Designing a minibinder against a peptidase domain protein

The target is the Peptidase S24/S26A/S26B/S26C domain-containing protein from Sphingomonas.

Target sequence: MAAEQLDLVGIQQIDLAYGMGATFADGPVESELLRFPRSWVQAITSSPPALLTWASGRGDSMAPTIHDGDIVLLDRSQRQILEQDALWAFTVGDLGAIKRLRVKGDRVVILSDNPSVPPDEEPANEVNIVARVIFIGRRT

Starting binder sequence: MKLIKLTDEEFVEVFKVFKEEYGSFIGKGSNALFYFGPDDIYIDYDNLSEEQQKTFDKAIEKVNQ

The two are predicted to dock like this:
């Protein structure tokens, strides 16, 4: 009865330590689906669920915004920085991260929300944008 | 921390208004963190700025009028 009242959608889940580079480059990887109410997903985004990915946050470079073990929703349909200081999943070479990105001419400034982590900067053509972070959640 | 449980209608309206007012997603920085369980979603009200609290309160009033 209660389960039949929920119209759920399944969305791929990955562990960021293993999923950023190879997973997105070569198609789907073995992963479990997380099921969420369709109404919540539709409120967050109009993107198809097949282009969405839940990822677990690792480390504290984005504290207090993202803590270790938080779940973030990645939207792989968004791959261009059209808004300054938004959160992105991206790679530089083989290394993946989630950080705030700011475009500054032909360079991208990489910002950590943790003030103990200094800003970084890369040429824009060396930053491979994978997805936009569109939702951050924490289990109770 | 003050967790406020949201109905589906409240979550939809809050997210819509915050997206319109503050950008393309809620959760920029530390100001709008959501908590969830198997069937529930909450917002941490104390994590909202004073402006965001007013925006949130208006959204909740609209849904429940």
């Amino acid at each position: 009865m209660a389960a039949e009242q929920l119209d759920l959608v399944g969305i791929q889940q990955i562990d960021l330590a293993y999923g950023m580079g190879a997973t997105f480059a070569d198609g789907p990887v073995e992963s479990e689906l997380l099921r969420f109410p369709r109404s919540w997903v539709q409120a967050i985004t109009s993107s198809p669920p097949a282009l969405l990915t839940w990822a677990s946050g690792r480390g504290d470079s984005m504290a207090p915004t993202i803590h270790d073990g938080d779940i973030v929703l990645l939207d792989r349909s968004q791959r261009q920085i059209l808004e300054q200081d938004a959160l992105w999943a991206f790679t530089v070479g083989d290394l993946g991260a989630i950080k705030r990105l700011r475009v500054k001419g032909d360079r991208v400034v990489i910002l950590s929300d943790n003030p103990s982590v200094p800003p970084d900067e890369e040429p824009a053509n060396e930053v491979n944008i994978v997805a936009r972070v569109i939702f951050i959640g924490r289990r109770t | 921390m003050k967790l406020i449980k949201l109905t589906d209608e409240e979550f939809v309206e809050v997210f819509k208004v915050f997206k319109e007012e503050y950008g393309s997603f809620i959760g920029k920085g530390s100001n709008a963190l959501f908590y969830f369980g198997p069937d529930d979603i909450y917002i941490d009200y104390d994590n909202l700025s004073e402006e965001q609290q007013k925006t949130f309160d208006k959204a909740i009033e609209k849904v429940n009028q």

All structures and binding changes described here are computed predictions, not laboratory observations.

Trial 1. The starting design, our first baseline, cannot be placed reliably on the target, so its loop residue Leu33 has no assignable contacts. What does Leu33Ile do to binding?

Result: Nothing notable; predicted binding holds steady. Exchanging one branched hydrophobic side chain for another leaves the placement uncertain, and Leu33 stays.

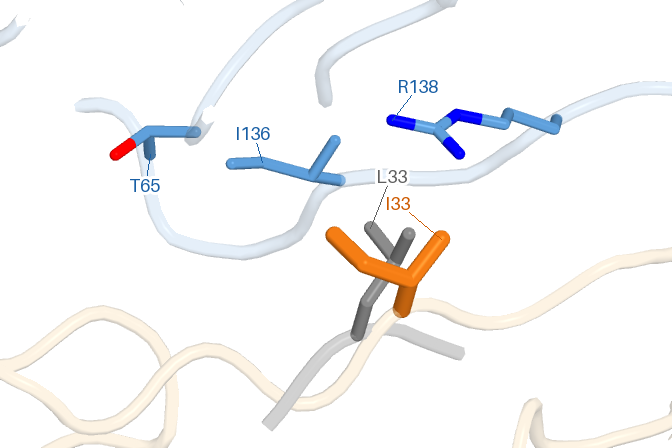
Leu33Ile, with the old side chain in gray, the new one in orange, and target Thr65, Ile136 and Arg138 in blue. Here and below, any dashes link polar atoms that lie close in one sampled model; the text counts only contacts that most of the models share.

Trial 2. Val12 lies in the binder's first helix and Ile41 in its third strand, neither with known partners. Does binding rise after Val12Thr and Ile41Gly?

Result: No, it is predicted to fall. There is still no dependable arrangement of the complex, so contacts cannot explain the loss.

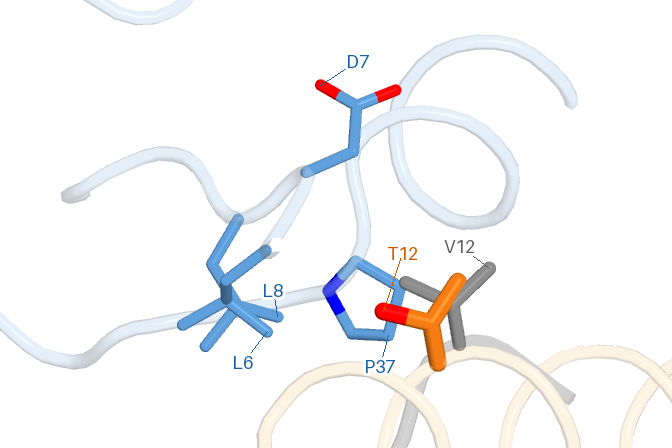
Val12Thr, with the old binder laid onto the new pose, and target Leu6, Asp7, Leu8 and Pro37.

Trial 3. Binder Gly23 sits in a loop and Phe34 in the second strand, their contacts also undefined. What do Gly23Val and Phe34Met do to the strength of the complex?

Result: They weaken it in the model. The binder's position remains unresolved, and the effects of the two changes cannot be separated.

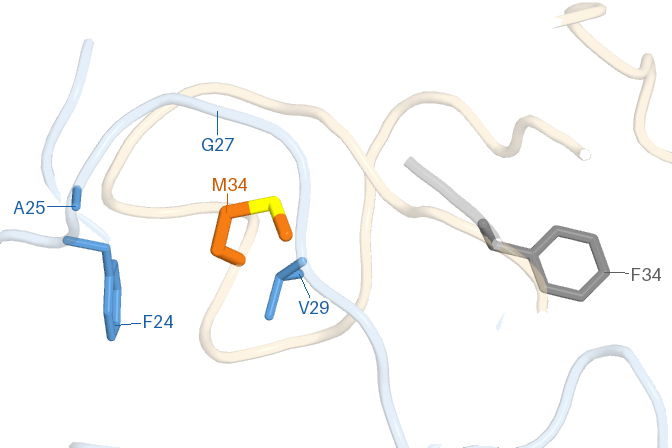
Phe34Met, with the old binder laid onto the new pose, and target Phe24, Ala25, Gly27 and Val29.

Trial 4. Asp8, in the binder's first helix, has no established partner. Is the Asp8Glu variant predicted to bind the target more strongly?

Result: No, it appears comparable. A longer side chain with the same charge does not settle where the binder sits, and the starting design remains the baseline.

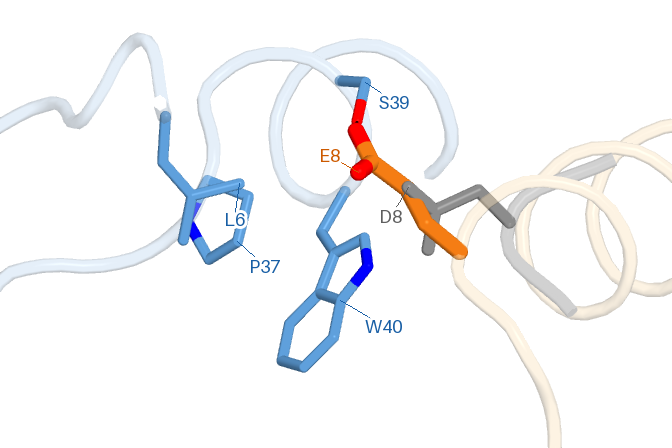
Asp8Glu, shown with target Leu6, Pro37, Ser39 and Trp40.

Trial 5. Binder Phe15 is in the first helix and Phe25 in a loop, both without defined contacts. Would the variant with Phe15Val and Phe25Val be preferred over the baseline for engaging the target?

Result: Yes, it is predicted to bind better, and it becomes the baseline. The binder now takes a definite position, with Val15 against target Ala43 and Ile44, and Val25 against target Phe135. Compact hydrophobic side chains may fit this surface where bulky rings do not, though either change could be responsible.

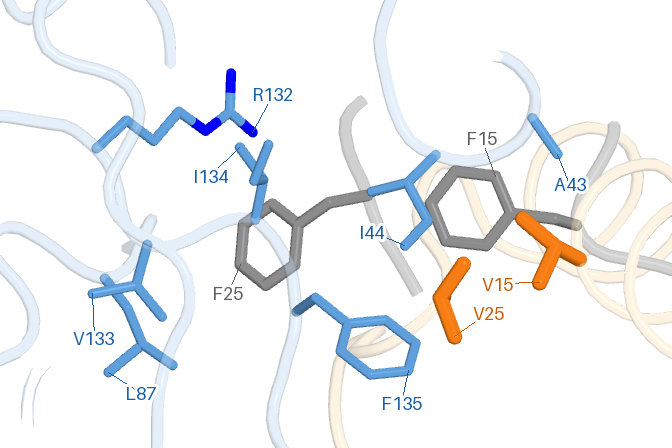
Phe15Val and Phe25Val, shown with target Ala43, Ile44, Leu87 and Phe135 among others.

Trial 6. Binder Asp8 now rests against target Trp40 and hydrogen bonds to it, while binder Gly37, in a loop, grazes target Thr140. Are Asp8Phe and Gly37Met together expected to enhance or reduce affinity?

Result: They are expected to reduce it greatly, and the binder loses its defined position. Phenylalanine cannot replace aspartate's side-chain hydrogen bonding, and methionine may strain a loop suited to glycine. Either could contribute.

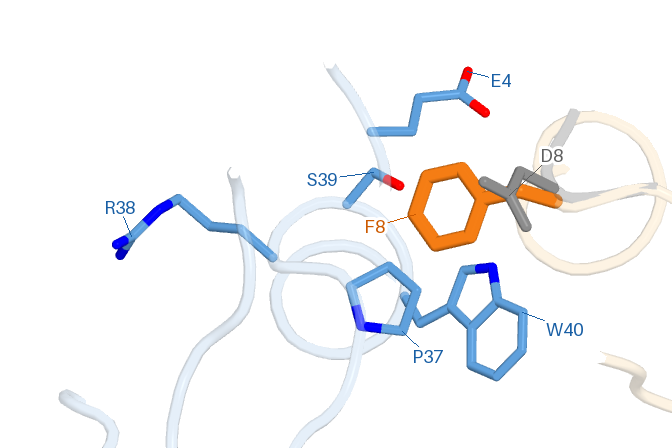
Asp8Phe, laid onto the earlier design's pose, with target Glu4, Pro37, Arg38, Ser39 and Trp40.

Trial 7. The binder's loop residue Asn31 makes no lasting target contact, and its Tyr35, in the second strand, lies against target Arg138 and Thr140. What do Asn31Gln and Tyr35His do to binding?

Result: They strengthen predicted binding, and both join the baseline. His35 keeps the same partners, Gln31 hydrogen bonds to the backbone of target Thr65, and binder Lys28 gains contact with target Asp113. Glutamine's extra reach may help anchor the loop, but the gain belongs to the pair.

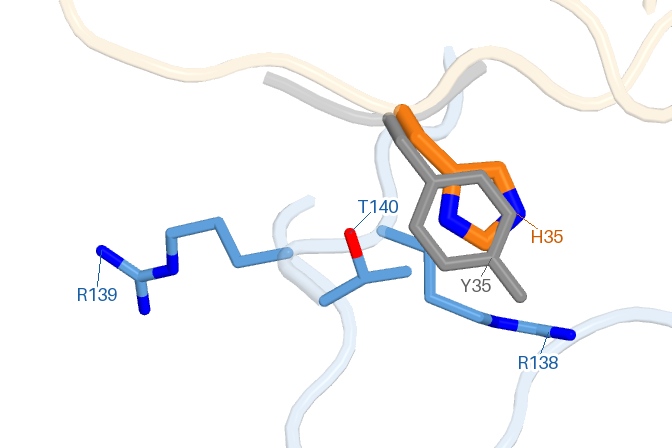
Tyr35His, shown with target Arg138, Arg139 and Thr140.

Trial 8. In that binder loop, both Gln31 and the backbone of Gly29 hydrogen bond to target Thr65. Does binding rise after Gly29Val and Gln31Leu?

Result: No, computed binding falls sharply. Val29 has no stable partner, and Leu31 only brushes target Thr65 and Ile136. Binder Gly27, Lys28 and Phe36 also lose their respective contacts with target Arg100, Asp113 and Phe36. Replacing a flexible glycine and a polar amide probably disturbs the way the loop lies on the target.

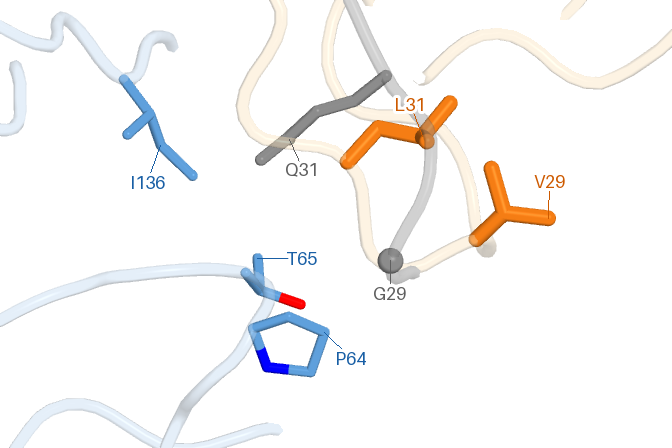
Gln31Leu and Gly29Val, shown with target Pro64, Thr65 and Ile136.

Trial 9. Phe11, in the binder's first helix, nestles among target Trp40, Ile44 and Phe135. Binder Phe34 also meets Phe135 and forms a backbone-to-backbone hydrogen bond with target Arg138. What do Phe11Tyr and Phe34Ile do to the strength of the complex?

Result: They greatly weaken the modelled complex, which no longer has a reliable arrangement. Tyrosine may push a hydroxyl into a nonpolar patch, while isoleucine removes an aromatic ring beside it.

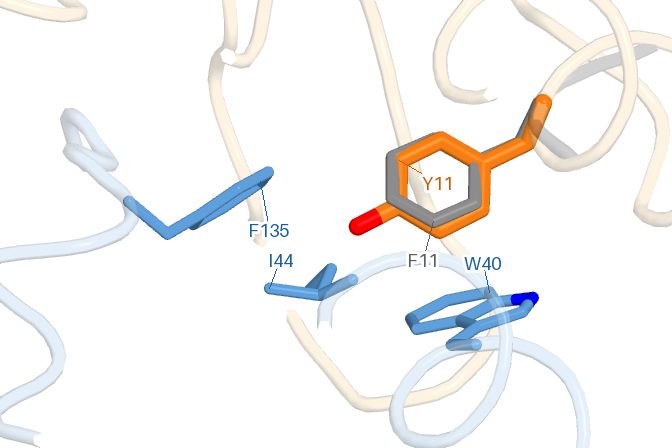
Phe11Tyr, laid onto the earlier design's pose, with target Trp40, Ile44 and Phe135.

Trial 10. Leu3, in the binder's first strand, lightly contacts target Thr140, and binder Phe34 engages target Phe135 and Arg138. Is the variant with Leu3Gln and Phe34Thr predicted to bind more strongly?

Result: No, it appears to bind far more weakly. Gln3 has no steady partner, although Thr34 retains the Phe135 contact and the backbone bond. Binder Gly27, Lys28 and Gln31 lose their respective interactions with target Arg100, Asp113 and Thr65. The more polar side chains may therefore act indirectly, by loosening the support for that loop.

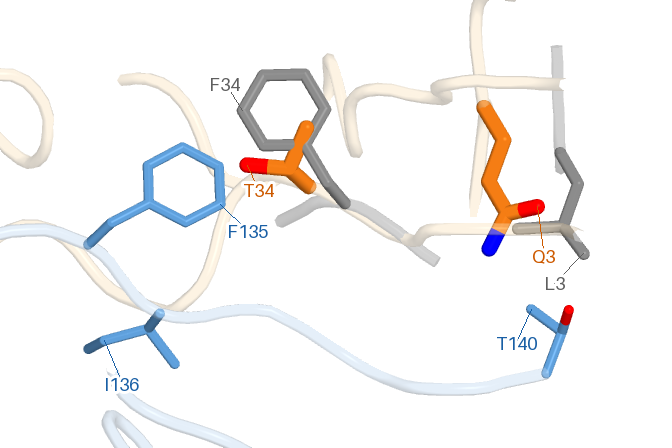
Phe34Thr and Leu3Gln, shown with target Phe135, Ile136 and Thr140.

Trial 11. Asp40, in the binder's third strand, just reaches target Trp40. Would the Asp40Glu variant be preferred over the baseline for engaging the target?

Result: No; neither is predicted to bind better, so Asp40 stays. Glu40 makes no persistent contact, which suggests that the original light touch contributes little.

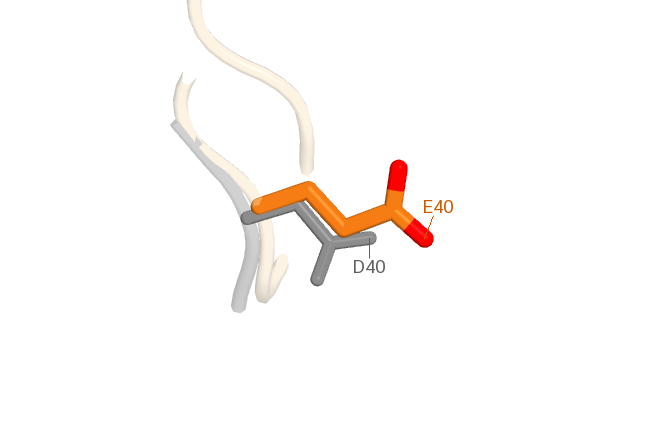
Asp40Glu, with no target residue close enough to be drawn.

Trial 12. Lys19, in the binder's first helix, hydrogen bonds to the backbone of target Ala43 and Ile44. Binder Phe34 meets target Phe135 and Arg138. Are Lys19Glu and Phe34Gly expected to enhance or reduce affinity?

Result: They are expected to reduce it severely, and the binder's placement becomes uncertain. Glutamate cannot donate hydrogen bonds to backbone carbonyls as lysine does. Glycine removes a ring and tends to destabilize strands, so both changes are plausible causes.

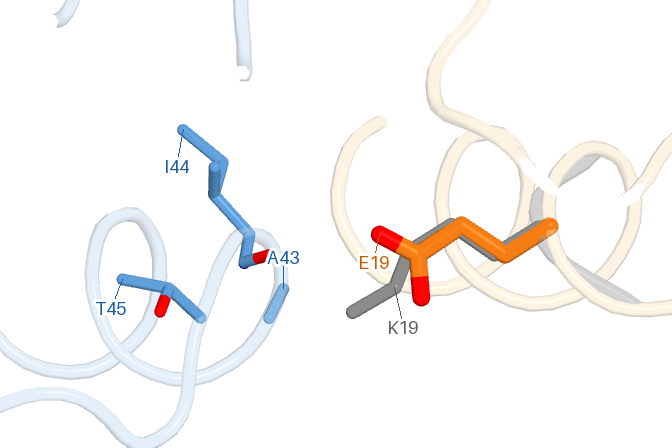
Lys19Glu, laid onto the earlier design's pose, with target Ala43, Ile44 and Thr45.

Trial 13. Binder Phe11 sits against target Trp40, Ile44 and Phe135. What does Phe11Lys alone do to binding?

Result: It greatly weakens predicted binding. Lys11 only skims Trp40, and binder Asp8 loses its hold on that residue. Binder Val12 shifts from target Ala43 to Trp40, and binder Lys19 gains packing against target Ile44, but these do not compensate. A charged, flexible chain seems a poor substitute for a ring in this hydrophobic patch.

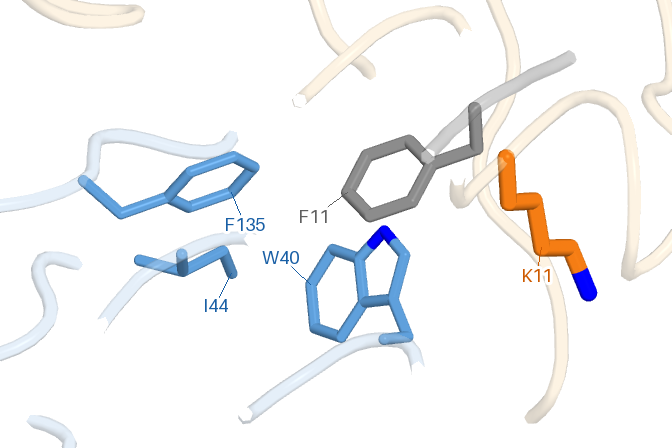
Phe11Lys, shown with target Trp40, Ile44 and Phe135.

Trial 14. Phe36, in the binder's second strand, touches target Phe36, Trp54, Ile71, Phe135 and Gly137, and pairs its backbone with that of target Arg138. Binder Phe11 meets target Trp40, Ile44 and Phe135. Does binding rise after Phe11Leu and Phe36Asn?

Result: No, it is predicted to fall steeply, leaving no trustworthy placement. Asparagine probably suits its nonpolar surroundings poorly, and leucine may fill less space than the ring it replaces. Their separate costs are unknown.

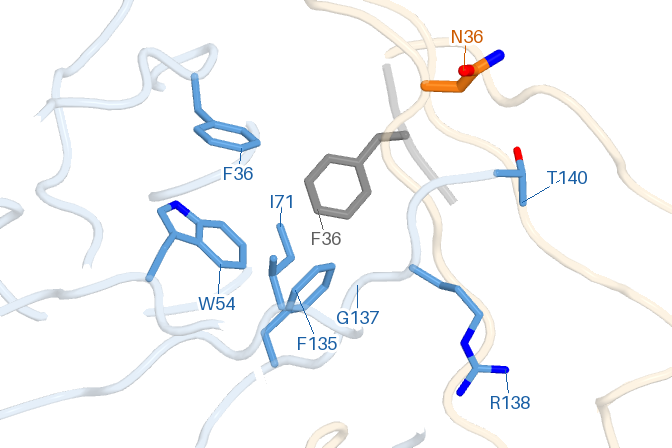
Phe36Asn, laid onto the earlier design's pose, with target Phe36, Trp54, Ile71, Phe135, Gly137, Arg138 and Thr140.

Trial 15. The binder's loop residue Ser30 has no consistent contact with the target. What does Ser30Gln do to the strength of the complex?

Result: It greatly strengthens the predicted complex and enters the baseline. Gln30 itself only grazes target Pro64 and Thr65, but its neighbors change partners. Binder Lys28 moves from target Asp113 to Arg100, binder Gln31 meets target His67, and binder Ala32 settles against target Ile136. The hydrogen bonds from binder Gly27 to Arg100 and from Gln31 to Thr65 disappear. The benefit likely comes from reseating the loop, since glutamine's own contacts explain little.

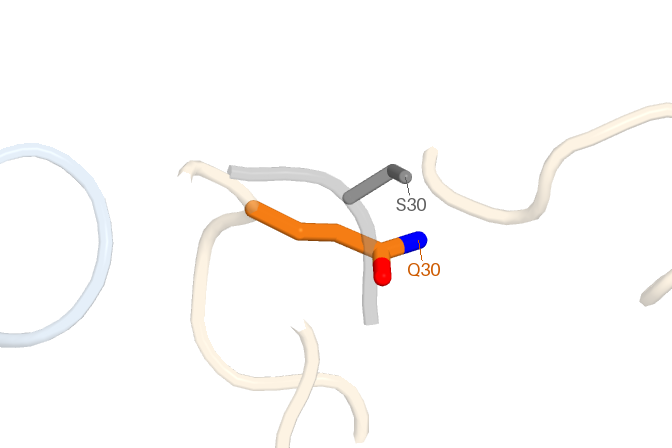
Ser30Gln, with no target residue close enough to be drawn.

Trial 16. In this baseline, binder Phe11 still lies among target Trp40, Ile44 and Phe135, and binder Asp40 brushes Trp40. Is the variant with Phe11Lys and Asp40Glu predicted to bind more strongly?

Result: No, it appears to bind much more weakly. Lys11 keeps only Trp40, while binder Glu40 and Asp8 lose touch with it. Binder Val12 again trades target Ala43 for Trp40, and binder His35 picks up target Thr140. The earlier single changes point to lysine as the likely cause.

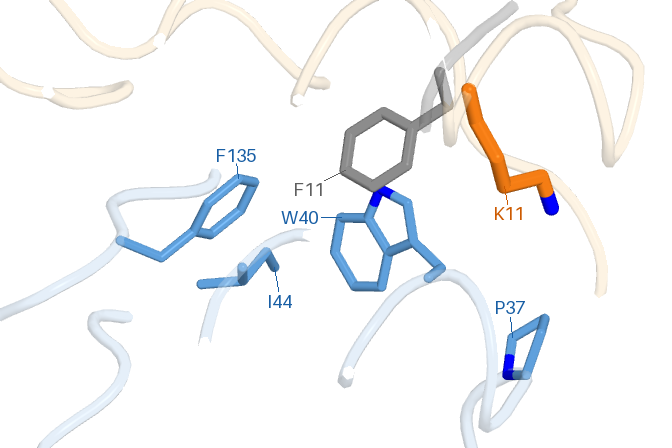
Phe11Lys, shown with target Pro37, Trp40, Ile44 and Phe135.

Trial 17. Binder Gly37 now has no regular target partner, and binder Asp40 lies at the fringe of target Trp40. Would the variant with Gly37Ser and Asp40Glu be preferred over the baseline?

Result: No; neither binds better in the model, and the baseline stands. Ser37 just reaches target Thr140, and Glu40 skims Trp40. Binder His35 and Tyr42 also gain contact with Thr140, suggesting that extra contact there adds little.

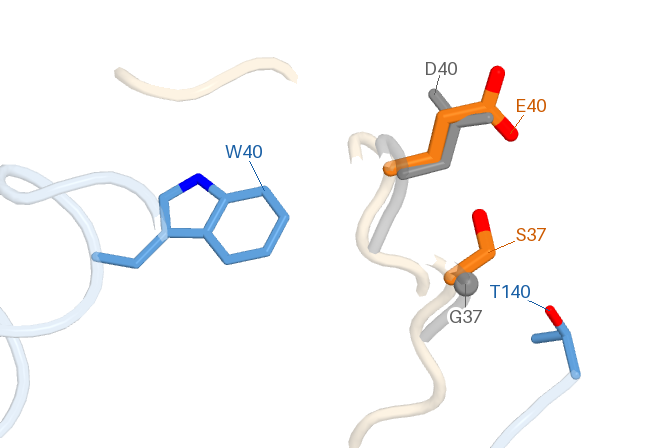
Gly37Ser and Asp40Glu, shown with target Trp40 and Thr140.

Trial 18. The binder's loop residue Gly27 lightly contacts target Thr65 and Arg100, while its Phe11 rests on target Trp40, Ile44 and Phe135. Are Phe11Lys and Gly27Glu expected to enhance or reduce affinity?

Result: They are expected to reduce it greatly. Lys11 scarcely reaches Trp40, binder Asp8 lets go of Trp40, and binder Val12 leaves target Ala43. Glu27 gains a backbone hydrogen bond to Arg100, binder Val12 and Val15 meet Trp40, and binder His35 meets target Thr140. These additions apparently cannot make up for the missing ring, and the effect of Gly27Glu alone is unknown.

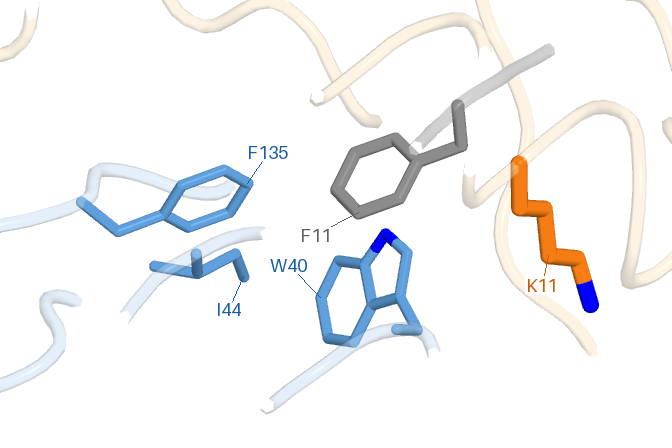
Phe11Lys, shown with target Trp40, Ile44 and Phe135.

The best design is the baseline from trial 15, carrying Phe15Val, Phe25Val, Ser30Gln, Asn31Gln and Tyr35His. It is predicted to bind far better than the start, with a confidently modelled interface.

Final binder sequence: MKLIKLTDEEFVEVVKVFKEEYGSVIGKGQQALFHFGPDDIYIDYDNLSEEQQKTFDKAIEKVNQ

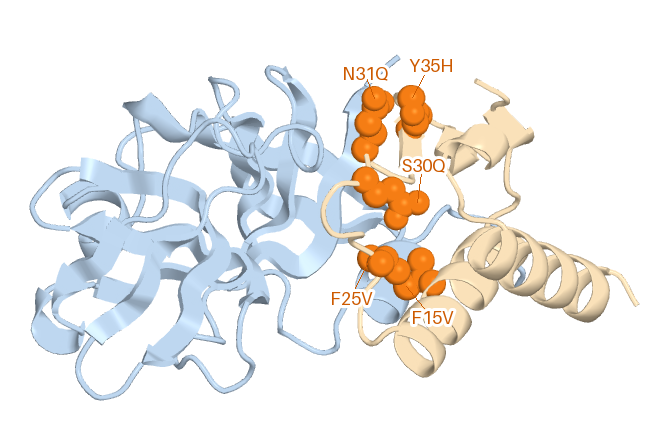
The whole final complex, with the target in pale blue, the binder in pale orange, and side chains that differ from the start as orange spheres.

The predictions favor a binder that covers the hydrophobic surface around target Trp40, Ile44 and Phe135. The clearest case is binder Phe11, where lysine alone is very costly. Smaller valines at binder positions 15 and 25 are favored as a pair, with binder Val12, Ile26 and Ile41 adding nonpolar contact. Binder Asp8 and Lys19 supply hydrogen bonds to target Trp40 and to the backbone of target Ala43 and Ile44, respectively.

They also favor keeping the aromatic Phe34 and Phe36 on the binder strand that pairs with target Arg138, although neither is changed in isolation. In the preceding binder loop, the favored combination is Gly29, whose backbone bonds to target Thr65, with glutamines at 30 and 31. Gln30 seems to act through the loop's shape, while Gln31 ends up touching target His67 and hydrogen bonding to Arg138.

Changes around binder Asp40 or extra contacts with target Thr140 offer little predicted benefit. The predictions argue against a positive charge at binder position 11, and against combinations that strip the strand of its rings or replace the binder's hydrogen-bonding residues with hydrophobic ones.